Shaping a minibinder against a bacterial nucleoside 2-deoxyribosyltransferase

The target, nucleoside 2-deoxyribosyltransferase, has this sequence: MKVYIISAKKRKTKTHDNIISFVQRLSHEAIFKLIDSQKKTKGSDDYDLVIADIEQASTALGCAIVMAANERKPVLCIYDEKLKNRADMLMPSQEKYLRYIAIKAYNAKNLEEIIKYFIEEKDEQMRDRFNFFVSSDISNYLNWVTFSRQQSRADFIRGLVRDQLKQDNQYKSYLNNKNNKK

The starting binder, three helices in 73 residues, reads: MRDYGDMSEEERREFRRALLRRHERLDRRVRASAGSGDAEEREDLINQRFAPALALFVTGEYTIEEFIRAISS

A model of the two together, with the target as the first chain:
């Protein structure tokens, strides 16, 4: 996954370096940008997810956040919890845009967990999309089982595939050969 | 941090009103700080104003245009 890390600050901070390194340790591509130093870029559509440092305000930062959300790309907005008056007003939401934008206060202990949770949740929900038709018997079963388990059809299907993925030794062997270690 | 998603509709409306009042108060202070000579205080007020405006957009109270206006003035 390509993770876009943006800030309206004038220069990259140690926190930005820590975020970049952590995203890379999760095996994702990290691209960092100081949004106000950028003129225009054709590459803004190439990312899958945004981490926005909102500690410094700018119109360009605000535009980048809403444009990403309008394109249904996840945006994690973060700020240091020590910044007064910001922490007590910001909440996650369940509205249309709220599914794409989370606003979180961080400290040194929880920054990596906030990022990991957000990336993993969105990786499961917004990875690749495909559509297929199902027969009426499959549709009826999906309706019955998802009602019985109080979960979405998508979550049920993902769970089945994930279970198969975990037990498929041929796939594990394929991954080991592909990694071509050492 | 309060979880907006767990609020009732009446609680959500009151939360949005509180955000509007907070943004207006910060916005008045930003306008009053014009020409004051304390650029660090002014910048801090502008930075504080950003989060309420963003939350108003995220909760649906602001359109994109209202949000951009709220962080630019």
């Amino acid at each position: 996954m390509k993770v876009y890390i943006i800030s309206a600050k004038k220069r990259k901070t140690k926190t930005h370096d820590n975020i970049i390194s952590f995203v890379q340790r999760l095996s994702h591509e990290a691209i960092f940008k100081l949004i106000d130093s950028q003129k225009k870029t054709k590459g803004s559509d190439d990312y899958d997810l945004v981490i926005a440092d909102i500690e410094q305000a700018s119109t360009a930062l605000g535009c980048a956040i809403v444009m990403a959300a309008n394109e249904r790309k996840p945006v994690l907005c973060i700020y240091d919890e020590k910044l007064k008056n910001r922490a007590d007003m910001l909440m996650p939401s369940q509205e249309k845009y709220l599914r794409y934008i989370a606003i979180k206060a961080y400290n040194a202990k929880n920054l990596e967990e906030i990022i990991k949770y957000f990336i993993e949740e969105k990786d499961e929900q917004m990875r690749d999309r495909f559509n297929f038709f199902v027969s009426s018997d499959i549709s009826n079963y999906l309706n019955w089982v998802t009602f019985s388990r109080q979960q979405s059809r998508a979550d049920f299907i993902r769970g089945l595939v994930r279970d198969q993925l975990k037990q498929d030794n041929q796939y594990k062997s394929y991954l080991n050969n592909k990694n071509n270690k050492k | 941090m309060r979880d907006y998603g767990d609020m009732s509709e009446e609680e959500r409306r009151e939360f949005r009103r509180a955000l509007l009042r907070r943004h207006e108060r910060l916005d008045r202070r930003v306008r009053a700080s014009a020409g004051s000579g304390d650029a660090e205080e002014r910048e801090d007020l502008i930075n504080q104003r950003f989060a309420p405006a963003l939350a108003l957009f995220v909760t649906g109270e602001y359109t994109i245009e209202e949000f951009i206006r709220a962080i630019s003035s």

The site is a largely hydrophobic surface built from the target's helix residues L61, G62, C63, I65 and V66, its strand residues C77, I101 and I103, and the loop running through M89, L90 and P92. Polar residues such as Q56, T59, N70, N85 and R99 are interspersed around them. The binder sets its first helix against that loop, its second across the middle of the site, and its third along the target's helix. Every structure and outcome here is computed, and no binding has been measured. Swaps always name binder residues, and each mutant is made from the best design so far and compared with it.

The mutant G5H/F50E is predicted to bind worse, and the model cannot place it reliably on the target. The binder's G5 makes no steady contact, whereas its F50, on the second helix, rests against the target's I54, A57, L61 and G62. A charge among these nonpolar groups is the likelier cause, though the two swaps are not tested separately.

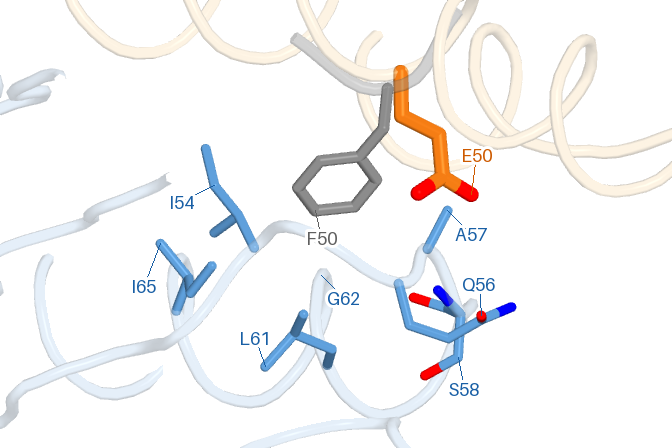
F50E, laid onto the earlier pose near the target's I54, A57, L61 and G62, with the old side chain gray, the new one orange and target residues blue. Each close-up shows one of several predicted models, with close polar atoms joined by dashes; a bond that most other predictions lack is treated as absent in the text.

For Q48W the predicted effect is negative, again without a dependable binding position. The original glutamine, on the second helix, only grazes the target's R86. A bulky indole may fit poorly at this polar edge, but so light a contact does not explain the result.

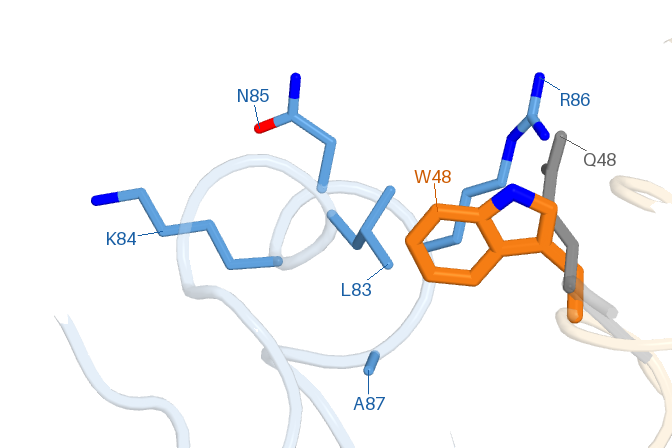
Q48W beside the target's K84, N85 and R86.

F15Y is far more likely to bind, by the model, and becomes the best design so far. The phenylalanine on the first helix lies against the target's M89. Tyrosine instead contacts the target's L90 and P92 and forms a hydrogen bond to the L90 backbone. Loops often leave backbone groups free to pair, so the added hydroxyl plausibly anchors the ring in a defined position.

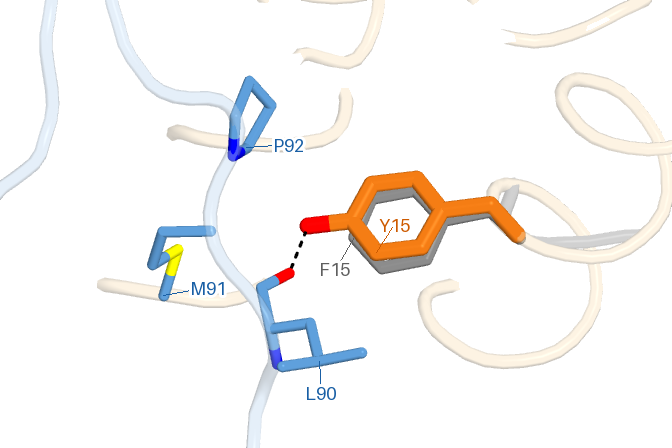
F15Y, with the old binder laid onto the new pose, near the target's L90, M91 and P92.

R2K/I46V is predicted to be neutral and is not kept. Neither arginine nor lysine at binder position 2 holds a steady contact, and valine at 46 brushes the target's A57 as lightly as isoleucine does. The binder's M1 gains a contact with the target's D88, to no apparent benefit.

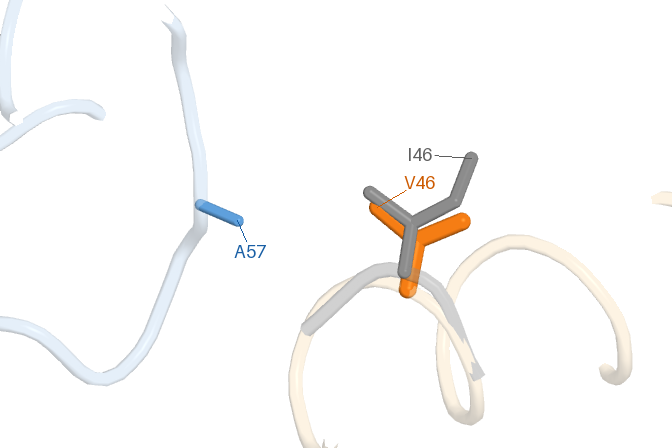
I46V next to the target's A57.

I64D is superior by the score and is carried forward. On the third helix, isoleucine offers only a nonpolar contact with the target's V66. Aspartate retains it and adds a hydrogen bond to the target's N70 and a salt bridge to its R99, which suggests that this border suits a polar side chain. Elsewhere, the binder's L54, F57 and I68 gain contacts with the target's I65, A69 and G62, respectively, while Y15 loses its packing against the target's L90. The gain may therefore partly reflect a general settling of the interface.

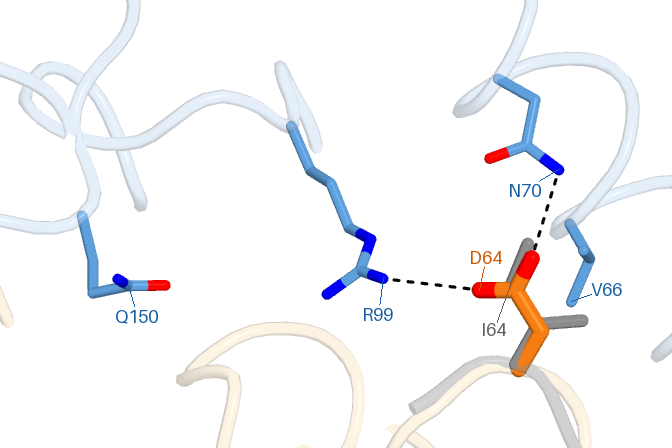
I64D among the target's V66, N70, R99 and Q150.

L19F/F57H is predicted to bind far worse, and no trustworthy complex emerges. The binder's L19 only skims the target's M89, but its F57 covers the target's V66, A69, R99 and I101, with a backbone hydrogen bond to R99. Histidine is smaller and more polar, so it probably serves this patch poorly, although the larger ring at 19 could also contribute.

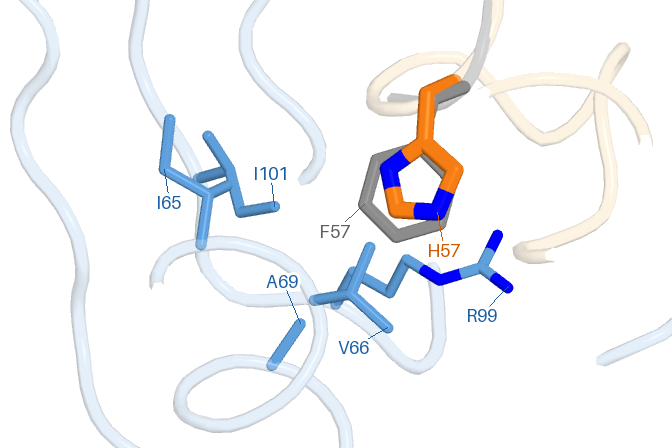
F57H, laid onto the earlier pose, near the target's V66, A69, R99 and I101.

With F57W, the score is essentially unchanged, and phenylalanine stays. Tryptophan touches the same target residues and also reaches I65, but the backbone hydrogen bond to R99 disappears, and the binder's L54 loses its own contact with I65. The patch seems to accept a larger ring without rewarding it.

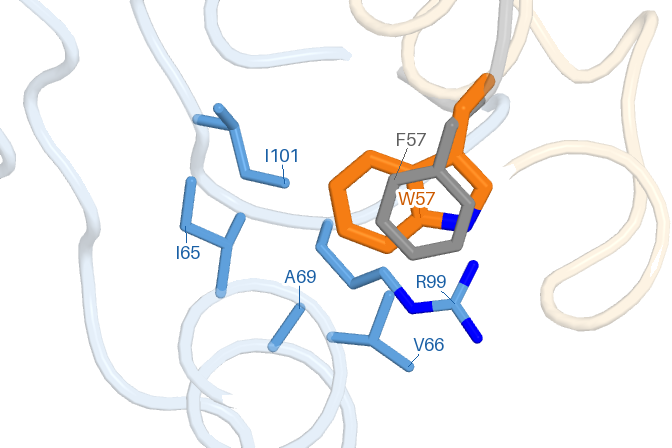
F57W against the target's I65, V66, A69, R99 and I101.

F57Y/S72T is predicted to be beneficial, and both swaps enter the best design so far. Tyrosine preserves the contacts with the target's V66, R99 and I101 and the backbone hydrogen bond, while giving up A69. Threonine, near the binder's C terminus, bonds to the target's T59 just as serine does. These contacts do not account for the improvement, and neither swap can take the credit alone.

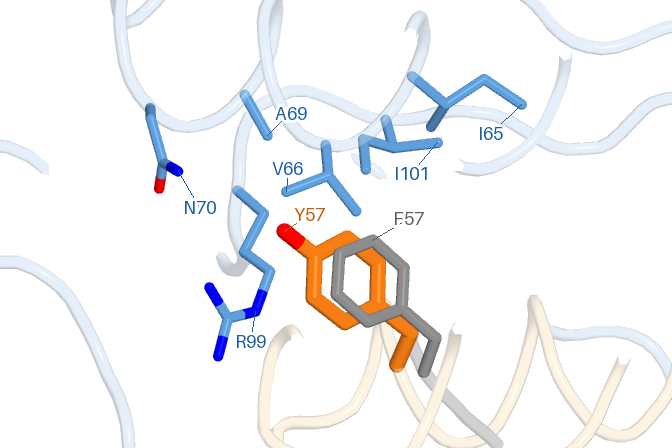
F57Y near the target's V66, N70, R99 and I101.

The predicted effect of D44E/E65A is negligible, so it is set aside. The binder's D44 has only a glancing contact with the target's N85, whereas the longer glutamate forms a salt bridge with its R86. Binder position 65 makes no steady contact in either form. Salt bridges at an exposed edge compete with water, which may be why this one brings no evident gain.

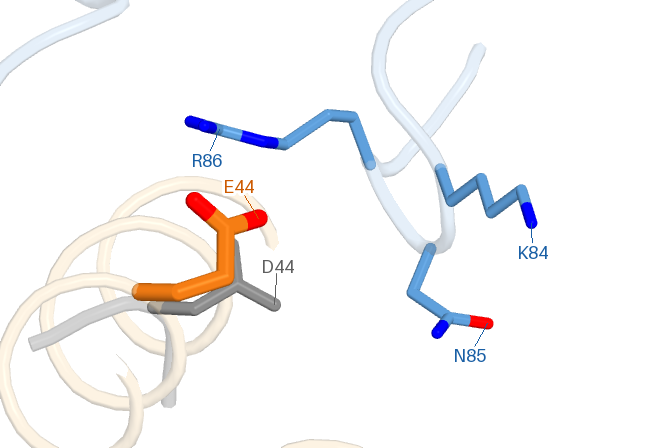
D44E alongside the target's K84, N85 and R86.

G5N/D64S is about equally likely to bind, by the model, and is not adopted. Glycine in the binder's opening loop just brushes the target's Y97, while asparagine rests against its Q94. Serine at 64 keeps the contact with the target's V66 but drops the hydrogen bond to N70, and the binder's V58 loses touch with the target's I103. The aspartate's salt bridge is already absent from the best design so far. Unless asparagine compensates, a small polar residue at 64 may matter more than any particular bond.

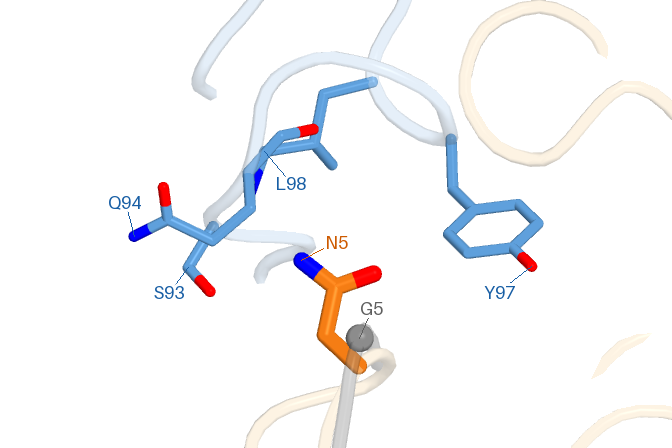
G5N near the target's S93, Q94, Y97 and L98.

L54E is predicted to be strongly deleterious, leaving the binder's placement uncertain. Its leucine, on the second helix, sits in a pocket formed by the target's I54, I65, C77 and I103. Glutamate would have to shed water there with no positive partner in return. Because this swap comes alone, it is good evidence that the pocket disfavors a negative charge.

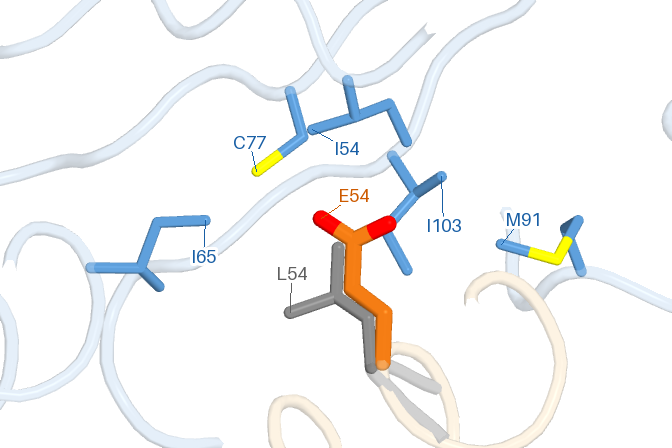
L54E, laid onto the earlier pose, among the target's I54, I65, C77 and I103.

M1A/R22F is far inferior by the score. Alanine gives up the contact between the binder's M1 and the target's L90. On the first helix, R22 donates a hydrogen bond to the backbone of the target's N85, which phenylalanine cannot do, and the ring only grazes N85 and R86. Either loss, or both, could be responsible.

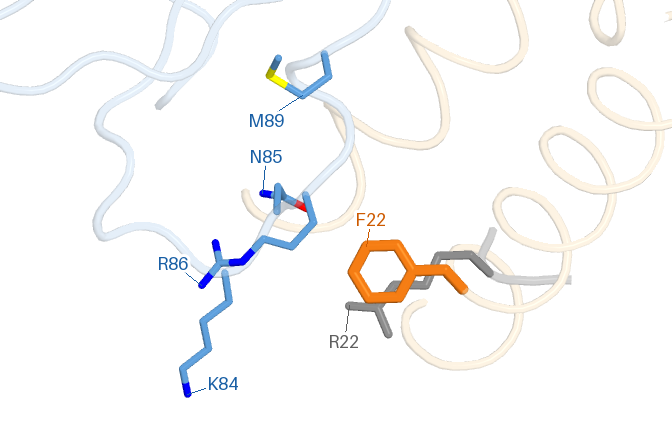
R22F by the target's K84, N85, R86 and M89.

Y57Q is much less likely to bind, by the model, which finds no convincing arrangement for the pair. Tyrosine spreads its ring over the target's V66, R99 and I101, and flexible, polar glutamine offers no comparable surface. Taken with the phenylalanine, tryptophan and histidine variants, this suggests that binder position 57 needs a large, mostly nonpolar ring.

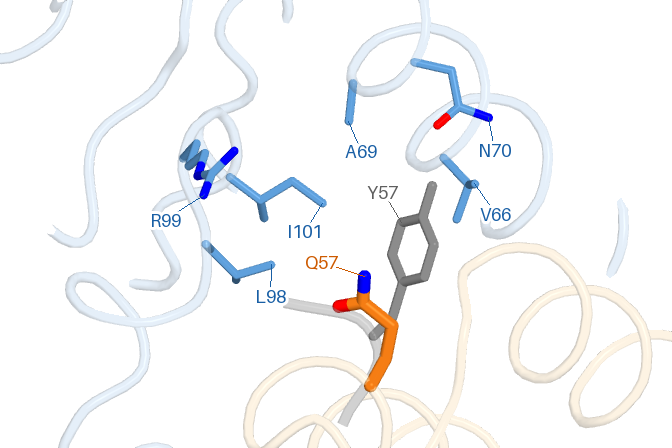
Y57Q near the target's V66, A69, R99 and I101.

For Y15F the predicted effect is strongly negative, and the complex is no longer modelled with confidence. In the best design so far, tyrosine both touches the target's L90 and bonds to its backbone. The swap removes only the hydroxyl, so this reversal supports the hydrogen bond as the source of the earlier gain.

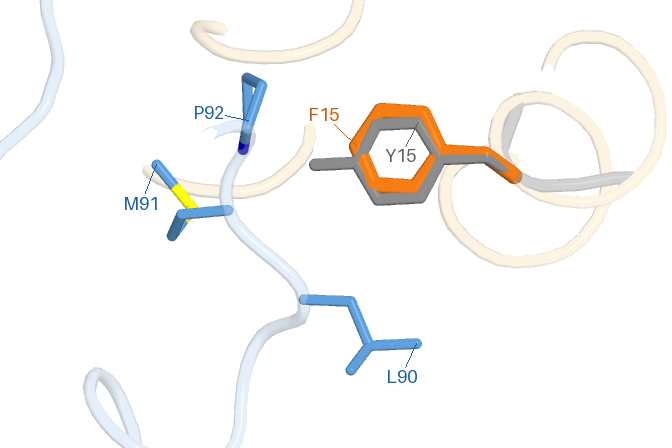
Y15F, laid onto the earlier pose, beside the target's L90, M91 and P92.

Y15A/L54F is predicted to bind much worse. Alanine loses tyrosine's hold on the target's L90. Phenylalanine keeps the leucine's pocket contacts and adds the target's M89, but the binder shifts. Its F50 leaves the target's L61, and its Y57 loses both the contact with I101 and the backbone bond to R99. The ring may be too large for the pocket, yet removing Y15 could explain the decline by itself.

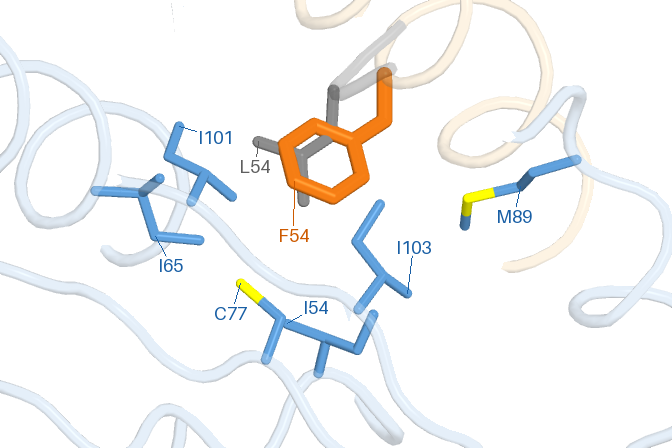
L54F among the target's I54, I65, C77, M89 and I103.

I68R is inferior by the score, and by a wide margin. Isoleucine on the third helix fits against the target's G62, C63 and V66, whereas arginine makes only faint contact with C63. The hydrogen bond from the binder's T72 to the target's T59 also goes. A long, charged side chain apparently cannot replace compact hydrophobic packing here.

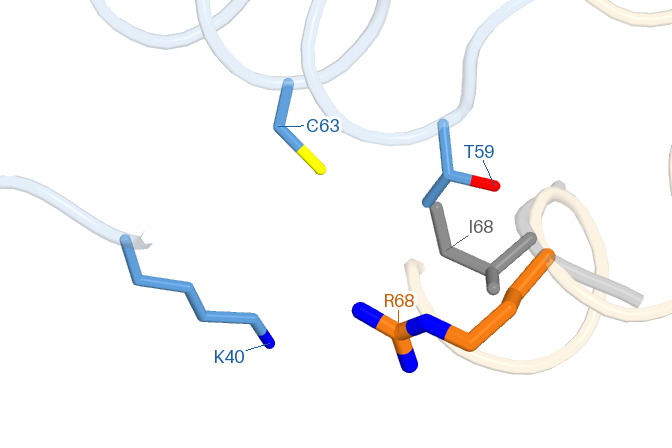
I68R, with the old binder laid onto the new pose, near the target's K40, T59 and C63.

R12Q is predicted to be neutral and is not retained. The binder's R12 forms a salt bridge with the target's E95 in the starting design, but has no steady partner in the best design so far. Glutamine has none either, so there seems to be little to lose.

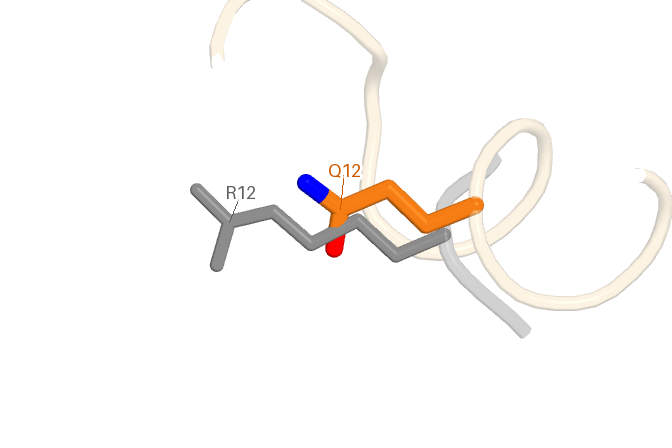
R12Q, with no target residue close enough to be drawn.

The best design overall carries F15Y/F57Y/I64D/S72T. It is predicted to bind far better than the starting design, and its interface is modelled with confidence.

Its sequence is: MRDYGDMSEEERREYRRALLRRHERLDRRVRASAGSGDAEEREDLINQRFAPALALYVTGEYTDEEFIRAITS

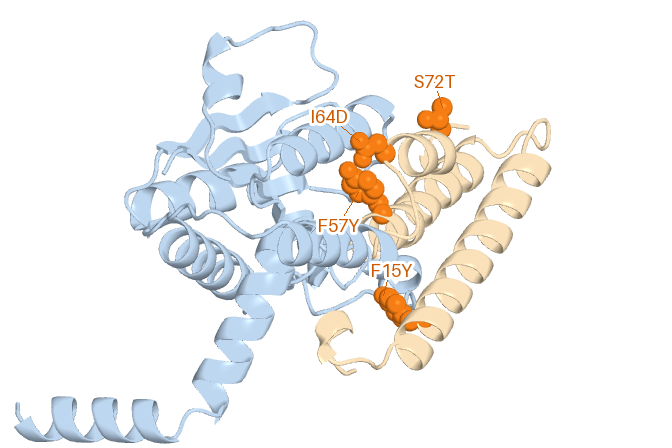
The final complex, with the target pale blue, the binder pale orange and the side chains that differ from the start as orange spheres.

For this target, the predictions favor a hydrophobic center held in place by hydrogen bonds. At the center, they favor leucine at binder position 54 for the pocket around the target's C77 and I103, a large aromatic ring at 57 over the target's V66 and I101, and a compact nonpolar residue at 68 against its G62 and C63. The binder's F50 probably belongs to this core too, though it is changed only in a double mutant.

At the edges, the clearest predicted preference is for tyrosine at binder position 15, bonding to the target's L90 backbone. A small polar residue suits 64, and the binder's M1 and R22 are best retained, since replacing them together is costly. Its E43, N47 and T72 keep hydrogen bonds to the target's Q56 and T59, though their importance is not isolated. Binder positions 2, 12, 44, 46 and 65 appear tolerant of the swaps tried. The predictions argue against putting charged or small polar side chains in the hydrophobic center, placing tryptophan at 48, or removing the hydroxyl at 15.